# Side-chain recognition between a minibinder and a Kineococcus PKD domain-containing protein

A tyrosine on a loop was the most distinctive residue of the site, offering an aromatic ring for packing and a hydroxyl for hydrogen bonding. It belonged to the target, a PKD domain-containing protein from Kineococcus, whose partner here was a 74-residue minibinder. All structures and binding outcomes described were computed predictions, and none came from an experiment.

Target sequence: MLLPVVTASDLRRLPLSGGLPAVQPGSGRVGINVPVNVYARAEPLTVSATVLGFPVRIRATPVSYTWDFGDGASLGPTRDPGAPYPRMRTTHTYARPGTYAVSLSTTYAGEYSVAGGEWLDIQGTVAVESSPVDLTALAATNVLVAP

Starting binder: MKRIIAREGDLEIIVDIDKDDNIKVYVGGTVKYFELKDPIIIFSVPVNGKIIEFIIFKYRLYFFYDEKLYSVEL

Co-folded model of the target and the binder:
Amino acid sequence: MLLPVVTASDLRRLPLSGGLPAVQPGSGRVGINVPVNVYARAEPLTVSATVLGFPVRIRATPVSYTWDFGDGASLGPTRDPGAPYPRMRTTHTYARPGTYAVSLSTTYAGEYSVAGGEWLDIQGTVAVESSPVDLTALAATNVLVAP
Amino acid sequence: MKRIIAREGDLEIIVDIDKDDNIKVYVGGTVKYFELKDPIIIFSVPVNGKIIEFIIFKYRLYFFYDEKLYSVEL
């Protein structure tokens, strides 16, 4: 009797997120020449299935991130998911006013266990893209200071 | 100590900065305290039922108000 083998194709069928990208400031508006903070909120996913009559558990873990900032710039692949303010580790600055689409590609590696056995590596990885976050970059207007 | 008073429409912002870069920001009946140790500071204040977002970066205060970005040199 052959034991089941779980593949990257099976991993791709899991409901994996594109990393749930977050931006700060959260309003969807950013200043030109002012850093915007970005970070990912991807979490591991474990599911159970029956494969060839065996109980199988499959575990997908985020292992890298690639950002597309919509202005021709990108960041990654990086293992760092970033962090919310004040520990901002992944930032980007837009140089021109405009509307930009920011997207995140999260790469998952997988493991599986047959009938409660040892966790085995799934060969290959799966990259999942987020929906874009639209950002509007604005030039600042200087404020008149009261006498 | 330095005080900056900025007005835009019906919004008034008062910023006090001491010699050690301790900052007080008065806006919407709220006072916020910061130190300019970090390269960027992000905060929000409710003003007249709206949330106004503020950023302090490189000795400038930025805020989004009435669909525009404004800045004040500190």

In the starting model, binder Ile40, Ile55 and Phe57 covered a nonpolar patch formed by target Pro25, Val34, Pro35 and Met88, while binder Ile42 met the tyrosine, Tyr85. The binder's eighth strand paired with the backbone of target Thr141 and Val143. This design was the first lead, and each variant was built on the current lead and compared with it.

## I40V and Y62K

Variant I40V/Y62K had far lower predicted affinity than the current lead. Binder Ile40 had rested against target Pro35 and Met88, and binder Tyr62 against target Val34 and Ala140. The variant could not be placed reliably, so its contacts were unknown. Shrinking one side chain and giving the other a charge plausibly spoiled nonpolar packing, but the effects could not be separated.

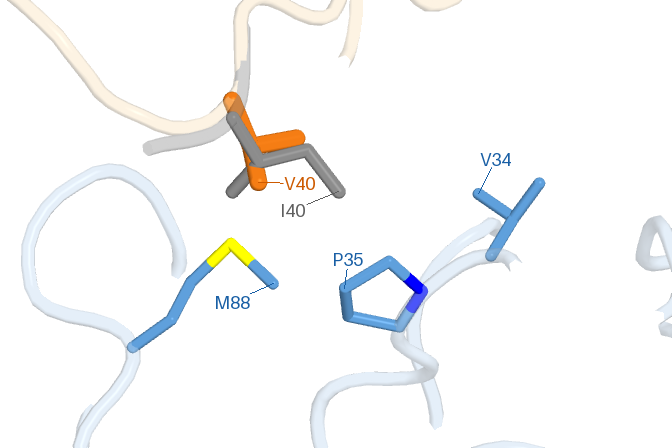
I40V is shown with the old side chain in gray, the new one in orange, and target Val34, Pro35 and Met88 in blue. Dashes in these pictures mark polar contacts in a single prediction; only those that persist from model to model count as bonds in the text.

## E8R

E8R was predicted to be an affinity-neutral change. In the binder's first strand, Glu8 only grazed target Val143, and arginine found no lasting partner, which probably explained why charge reversal was tolerated.

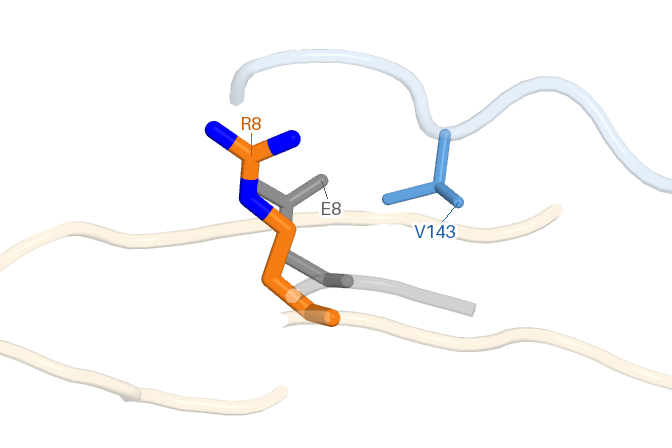
E8R is shown near target Val143.

## I55M

Against the current lead, I55M tied on predicted affinity. In the binder's sixth strand, flexible methionine covered target Pro25 and Val34 just as branched isoleucine had.

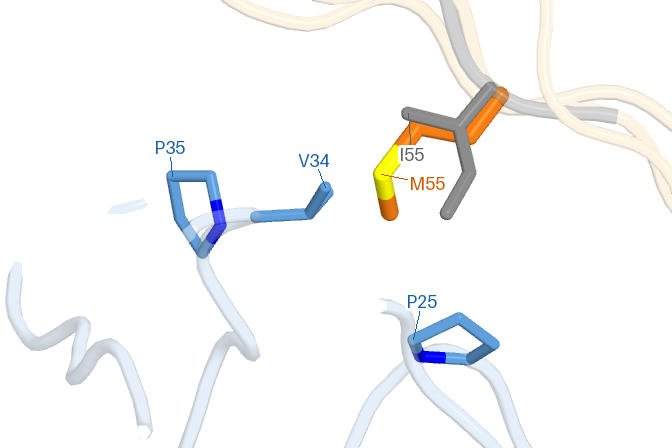
I55M is shown with target Pro25, Val34 and Pro35.

## K58N

In this binder, K58N did not appreciably alter modelled binding. Neither lysine nor asparagine at this loop position engaged the target consistently, so the positive charge appeared dispensable.

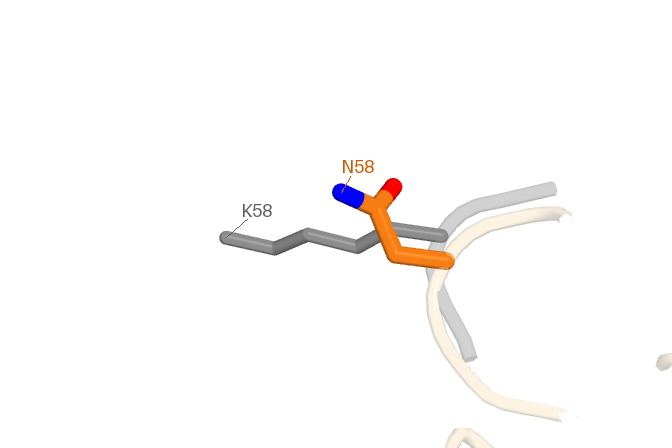
K58N is shown with no target residue close enough to draw.

## R7K and L69I

Bearing R7K and L69I, the binder was predicted to bind with about the same strength. Either basic residue at binder position 7 only brushed target Val143. In the eighth strand, Ile69 preserved leucine's packing against target Leu138 and Ala140 and its backbone hydrogen bond with Thr141, and also reached Val30. Binder Phe64 exchanged target Leu138 for Pro25, suggesting that packing was redistributed without net benefit.

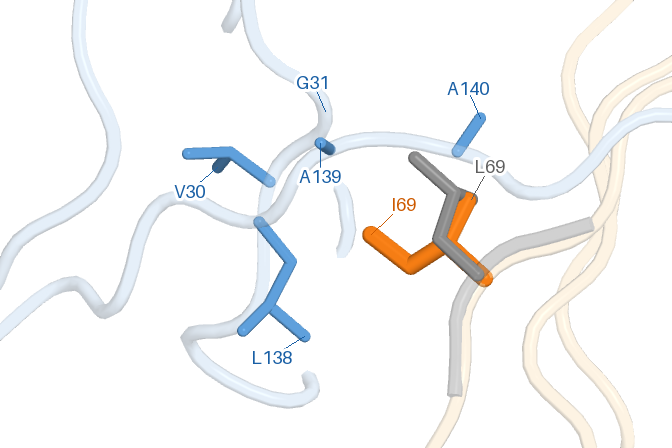
L69I is shown with target Val30, Leu138 and Ala140.

## D38E

The computed outcome of D38E for target engagement was essentially no change. The acidic side chain in this binder loop grew by a methylene group but still formed no persistent contact.

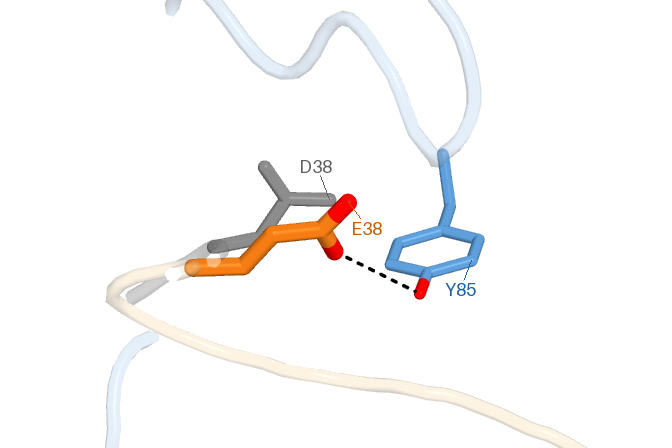
D38E is shown near target Tyr85.

## K68H

Variant K68H had a predicted affinity similar to that of the current lead. Neither side chain at this eighth-strand position held on to the target. Elsewhere, binder Glu53 lost its hydrogen bond to the backbone of target Gly26, at no evident cost.

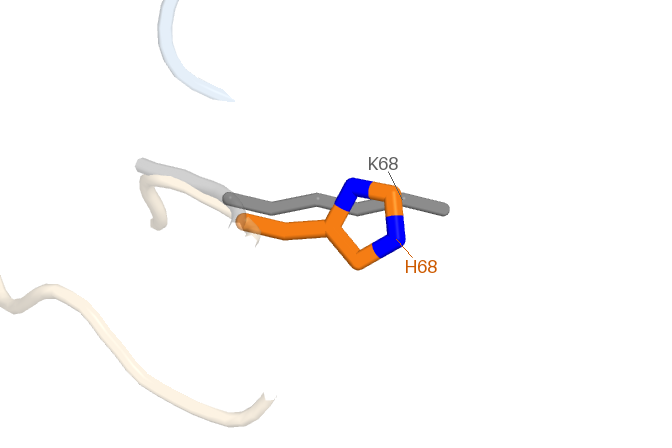
K68H is shown without target residues, none being within drawing range.

## I5L and S71R

Together, I5L and S71R were affinity-neutral in the prediction. Binder Ile5 had skimmed the target's end, whereas Leu5 paired with the backbone of Ala146 there. Binder Arg71 retained serine's hydrogen bonds with target Thr141, Asn142 and Val143 and added packing against Ala140. Binder Arg60, however, lost its bond to target Asn142, perhaps offsetting the gains. The starting design remained the current lead.

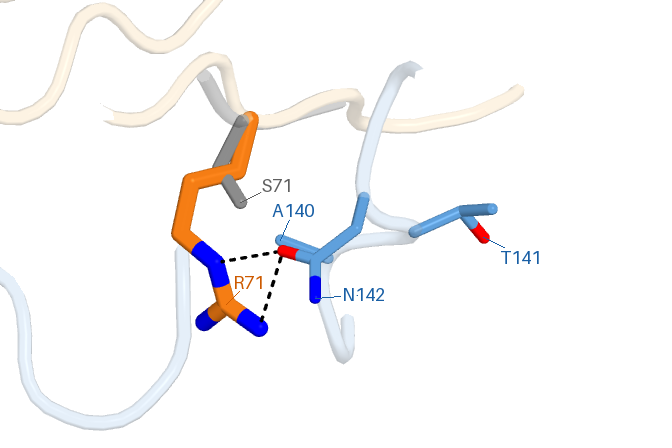
S71R is shown with target Ala140, Thr141 and Asn142.

## E53D

Against the current lead, E53D won on predicted affinity by a wide margin. In the binder's sixth strand, Glu53 had lain against target Pro25 and hydrogen-bonded to Ser27 and the backbone of Gly26. Aspartate kept these interactions and also bonded to the Ser27 backbone.

A carboxylate is well suited to the backbone amides of a loop, and the shorter side chain probably presented it there with less flexibility to lose. Binder Ile42 also gained target Gln24 and Met88, while binder Phe63 released Val143. This variant became the current lead.

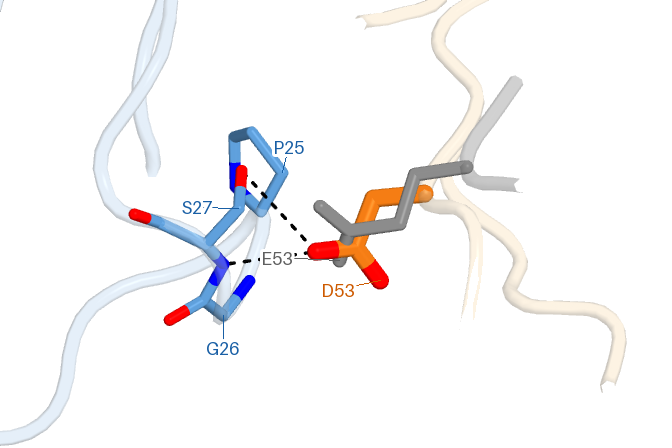
E53D is shown with target Pro25, Gly26 and Ser27.

## I42S

In this binder, I42S reduced predicted binding. From the fifth strand, Ile42 had spanned target Gln24, Tyr85 and Met88, whereas serine reached only Tyr85. Binder Asp38 and Ile40 picked up target Pro86 and Tyr85, respectively, but Ile40 lost target Pro35, and binder Asp53 lost its hold on Pro25 and Gly26. The small polar residue seemingly left a gap that unsettled its neighbours, and isoleucine was retained.

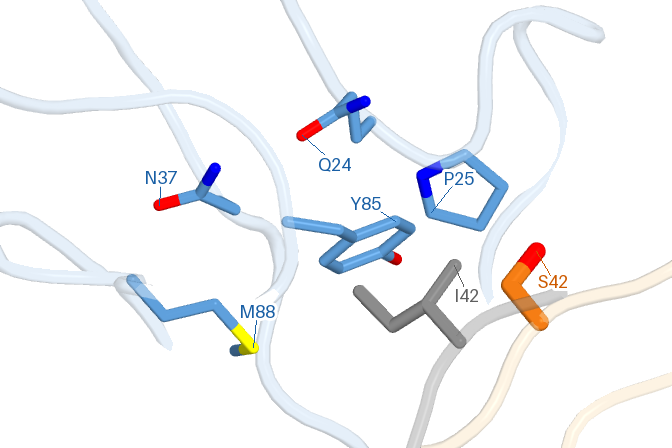
I42S is shown with target Gln24, Tyr85 and Met88.

## D38E and I55V

Bearing D38E and I55V, the binder was predicted to bind more strongly. Binder Asp38 had scarcely reached target Tyr85, while the longer Glu38 hydrogen-bonded to it. Binder Val55 met target Pro25 and Val34, as isoleucine had. D38E alone had been neutral, but that was before E53D, so neither substitution could be given sole credit. Both were carried forward.

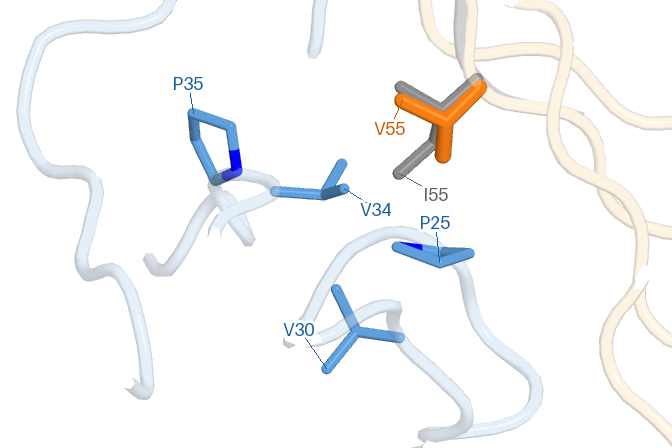
I55V is shown with target Pro25, Val30, Val34 and Pro35.

## I40L

The predicted outcome of I40L for target engagement was an improvement. Both isomers in this binder loop lay against target Pro35 and Met88, so the contacts alone did not explain the gain. Leucine branches farther from the backbone and may have fitted the patch more closely. It joined the current lead.

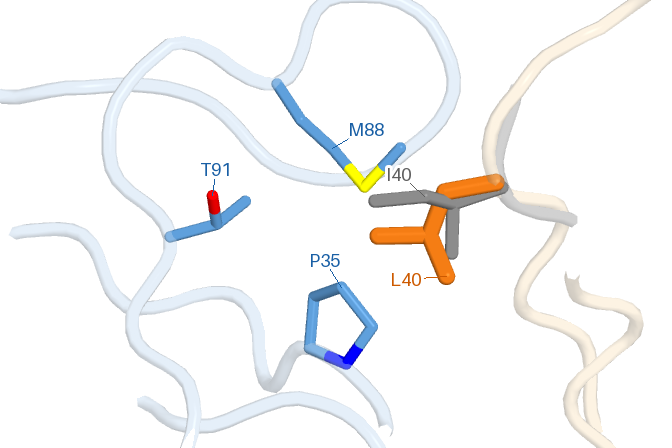
I40L is shown with target Pro35, Met88 and Thr91.

## E8K and F34H

Variant E8K/F34H had lower computed affinity than the current lead. In the binder's fourth strand, Phe34 had leaned on target Tyr85, but the more polar histidine kept no stable contact. Binder Lys8 packed against that tyrosine and hydrogen-bonded to it, although Glu8 had been near target Val143.

Binder Val25, Tyr26 and Val27 now met the target's end, and binder Ile4 left target Val145, suggesting a shifted binding mode. Neither substitution was tested alone, and neither was kept.

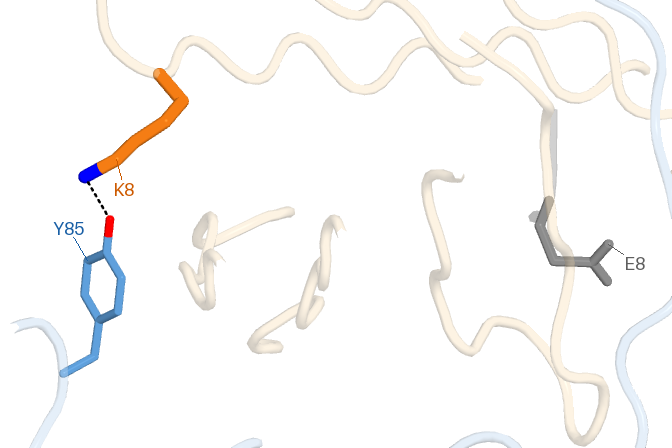
E8K is shown near target Tyr85, with the old binder laid onto the new pose.

## L69I

On its own, L69I was modelled as an affinity-neutral change. Binder Ile69 kept leucine's contacts and added target Arg29 and Val30, while binder Phe63 regained target Val143. More contacts did not translate into tighter predicted binding, and leucine stayed.

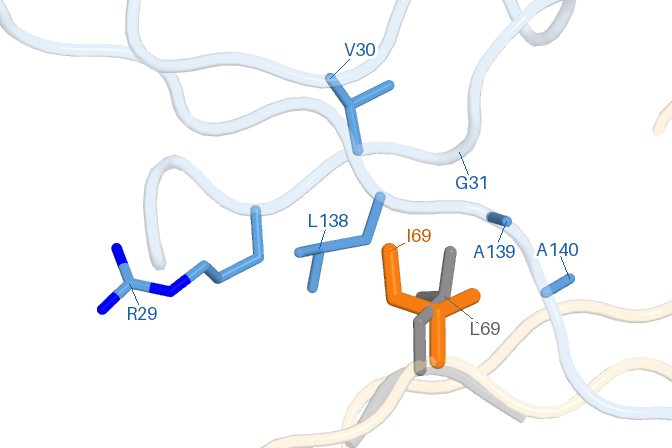
L69I is shown with target Arg29, Val30, Leu138 and Ala140.

## I23Q and T30V

Against the current lead, I23Q/T30V lost heavily on predicted affinity. Neither Ile23 in the binder's third strand nor Thr30 in its fourth had maintained contact with the target, and the variant yielded no dependable model of the complex. Contacts therefore offered no explanation, although changing the polarity of these strands may have disturbed the binder's fold. Both substitutions were dropped.

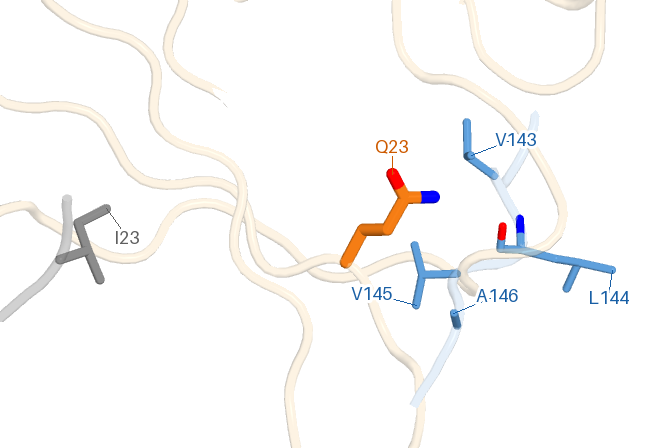
I23Q is shown near target Val143 to Ala146, with the variant laid onto the earlier design's pose.

## A6V

In this binder, A6V left predicted binding about the same. Ala6, in the first strand, lay at the fringe of target Val143 and Val145, and the bulkier valine merely grazed Val143. Alanine was retained.

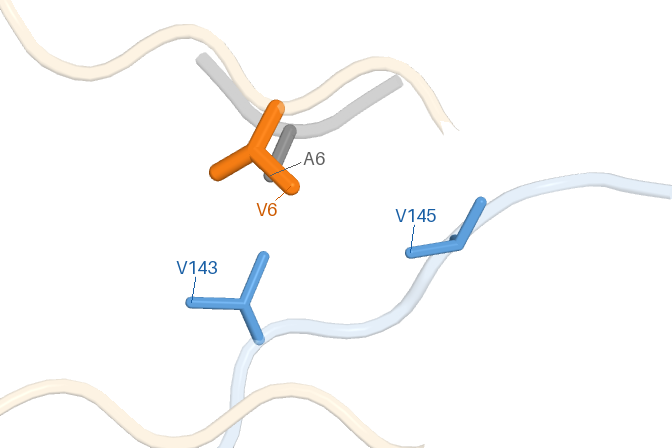
A6V is shown with target Val143 and Val145.

## D38E, I40L, E53D and I55V together

The best design overall carried these four substitutions. Its predicted binding was far better than that of the start, and its interface was modelled with confidence.

Final binder: MKRIIAREGDLEIIVDIDKDDNIKVYVGGTVKYFELKEPLIIFSVPVNGKIIDFVIFKYRLYFFYDEKLYSVEL

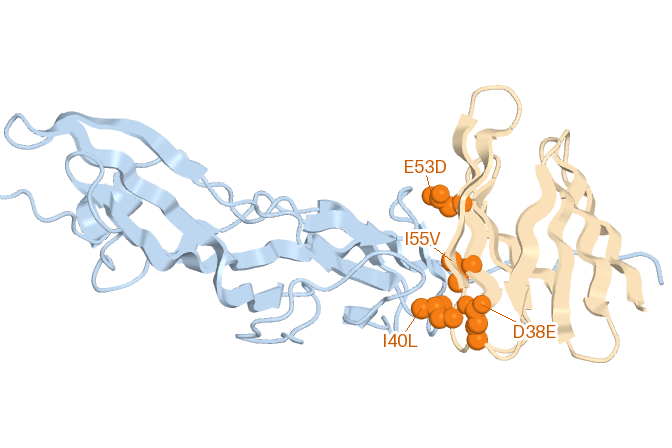
The final complex is shown with the target in pale blue, the binder in pale orange, and the side chains changed by D38E, I40L, E53D and I55V as orange spheres.

## What the target asked of a binder

The predictions most clearly favored a short carboxylate, aspartate, at binder position 53, facing the target loop from Pro25 to Ser27. Over the adjoining nonpolar patch they favored leucine at binder position 40 and the hydrophobic bulk of isoleucine at 42. Valine at 55 was favored in combination with glutamate at 38, which joined binder Phe34 at target Tyr85.

Binder Phe57, Tyr62 and Phe64 supplied aromatic packing, though none was varied alone. Binder positions 69 to 72 ran alongside target Thr141 to Val143, and the backbone pairing there survived side-chain changes at 69 and 71.

The predictions argued against serine at binder position 42 and against the pairs I40V/Y62K, E8K/F34H and I23Q/T30V. Each replaced a hydrophobic or aromatic side chain with a more polar one, in the last case at a position without direct target contact.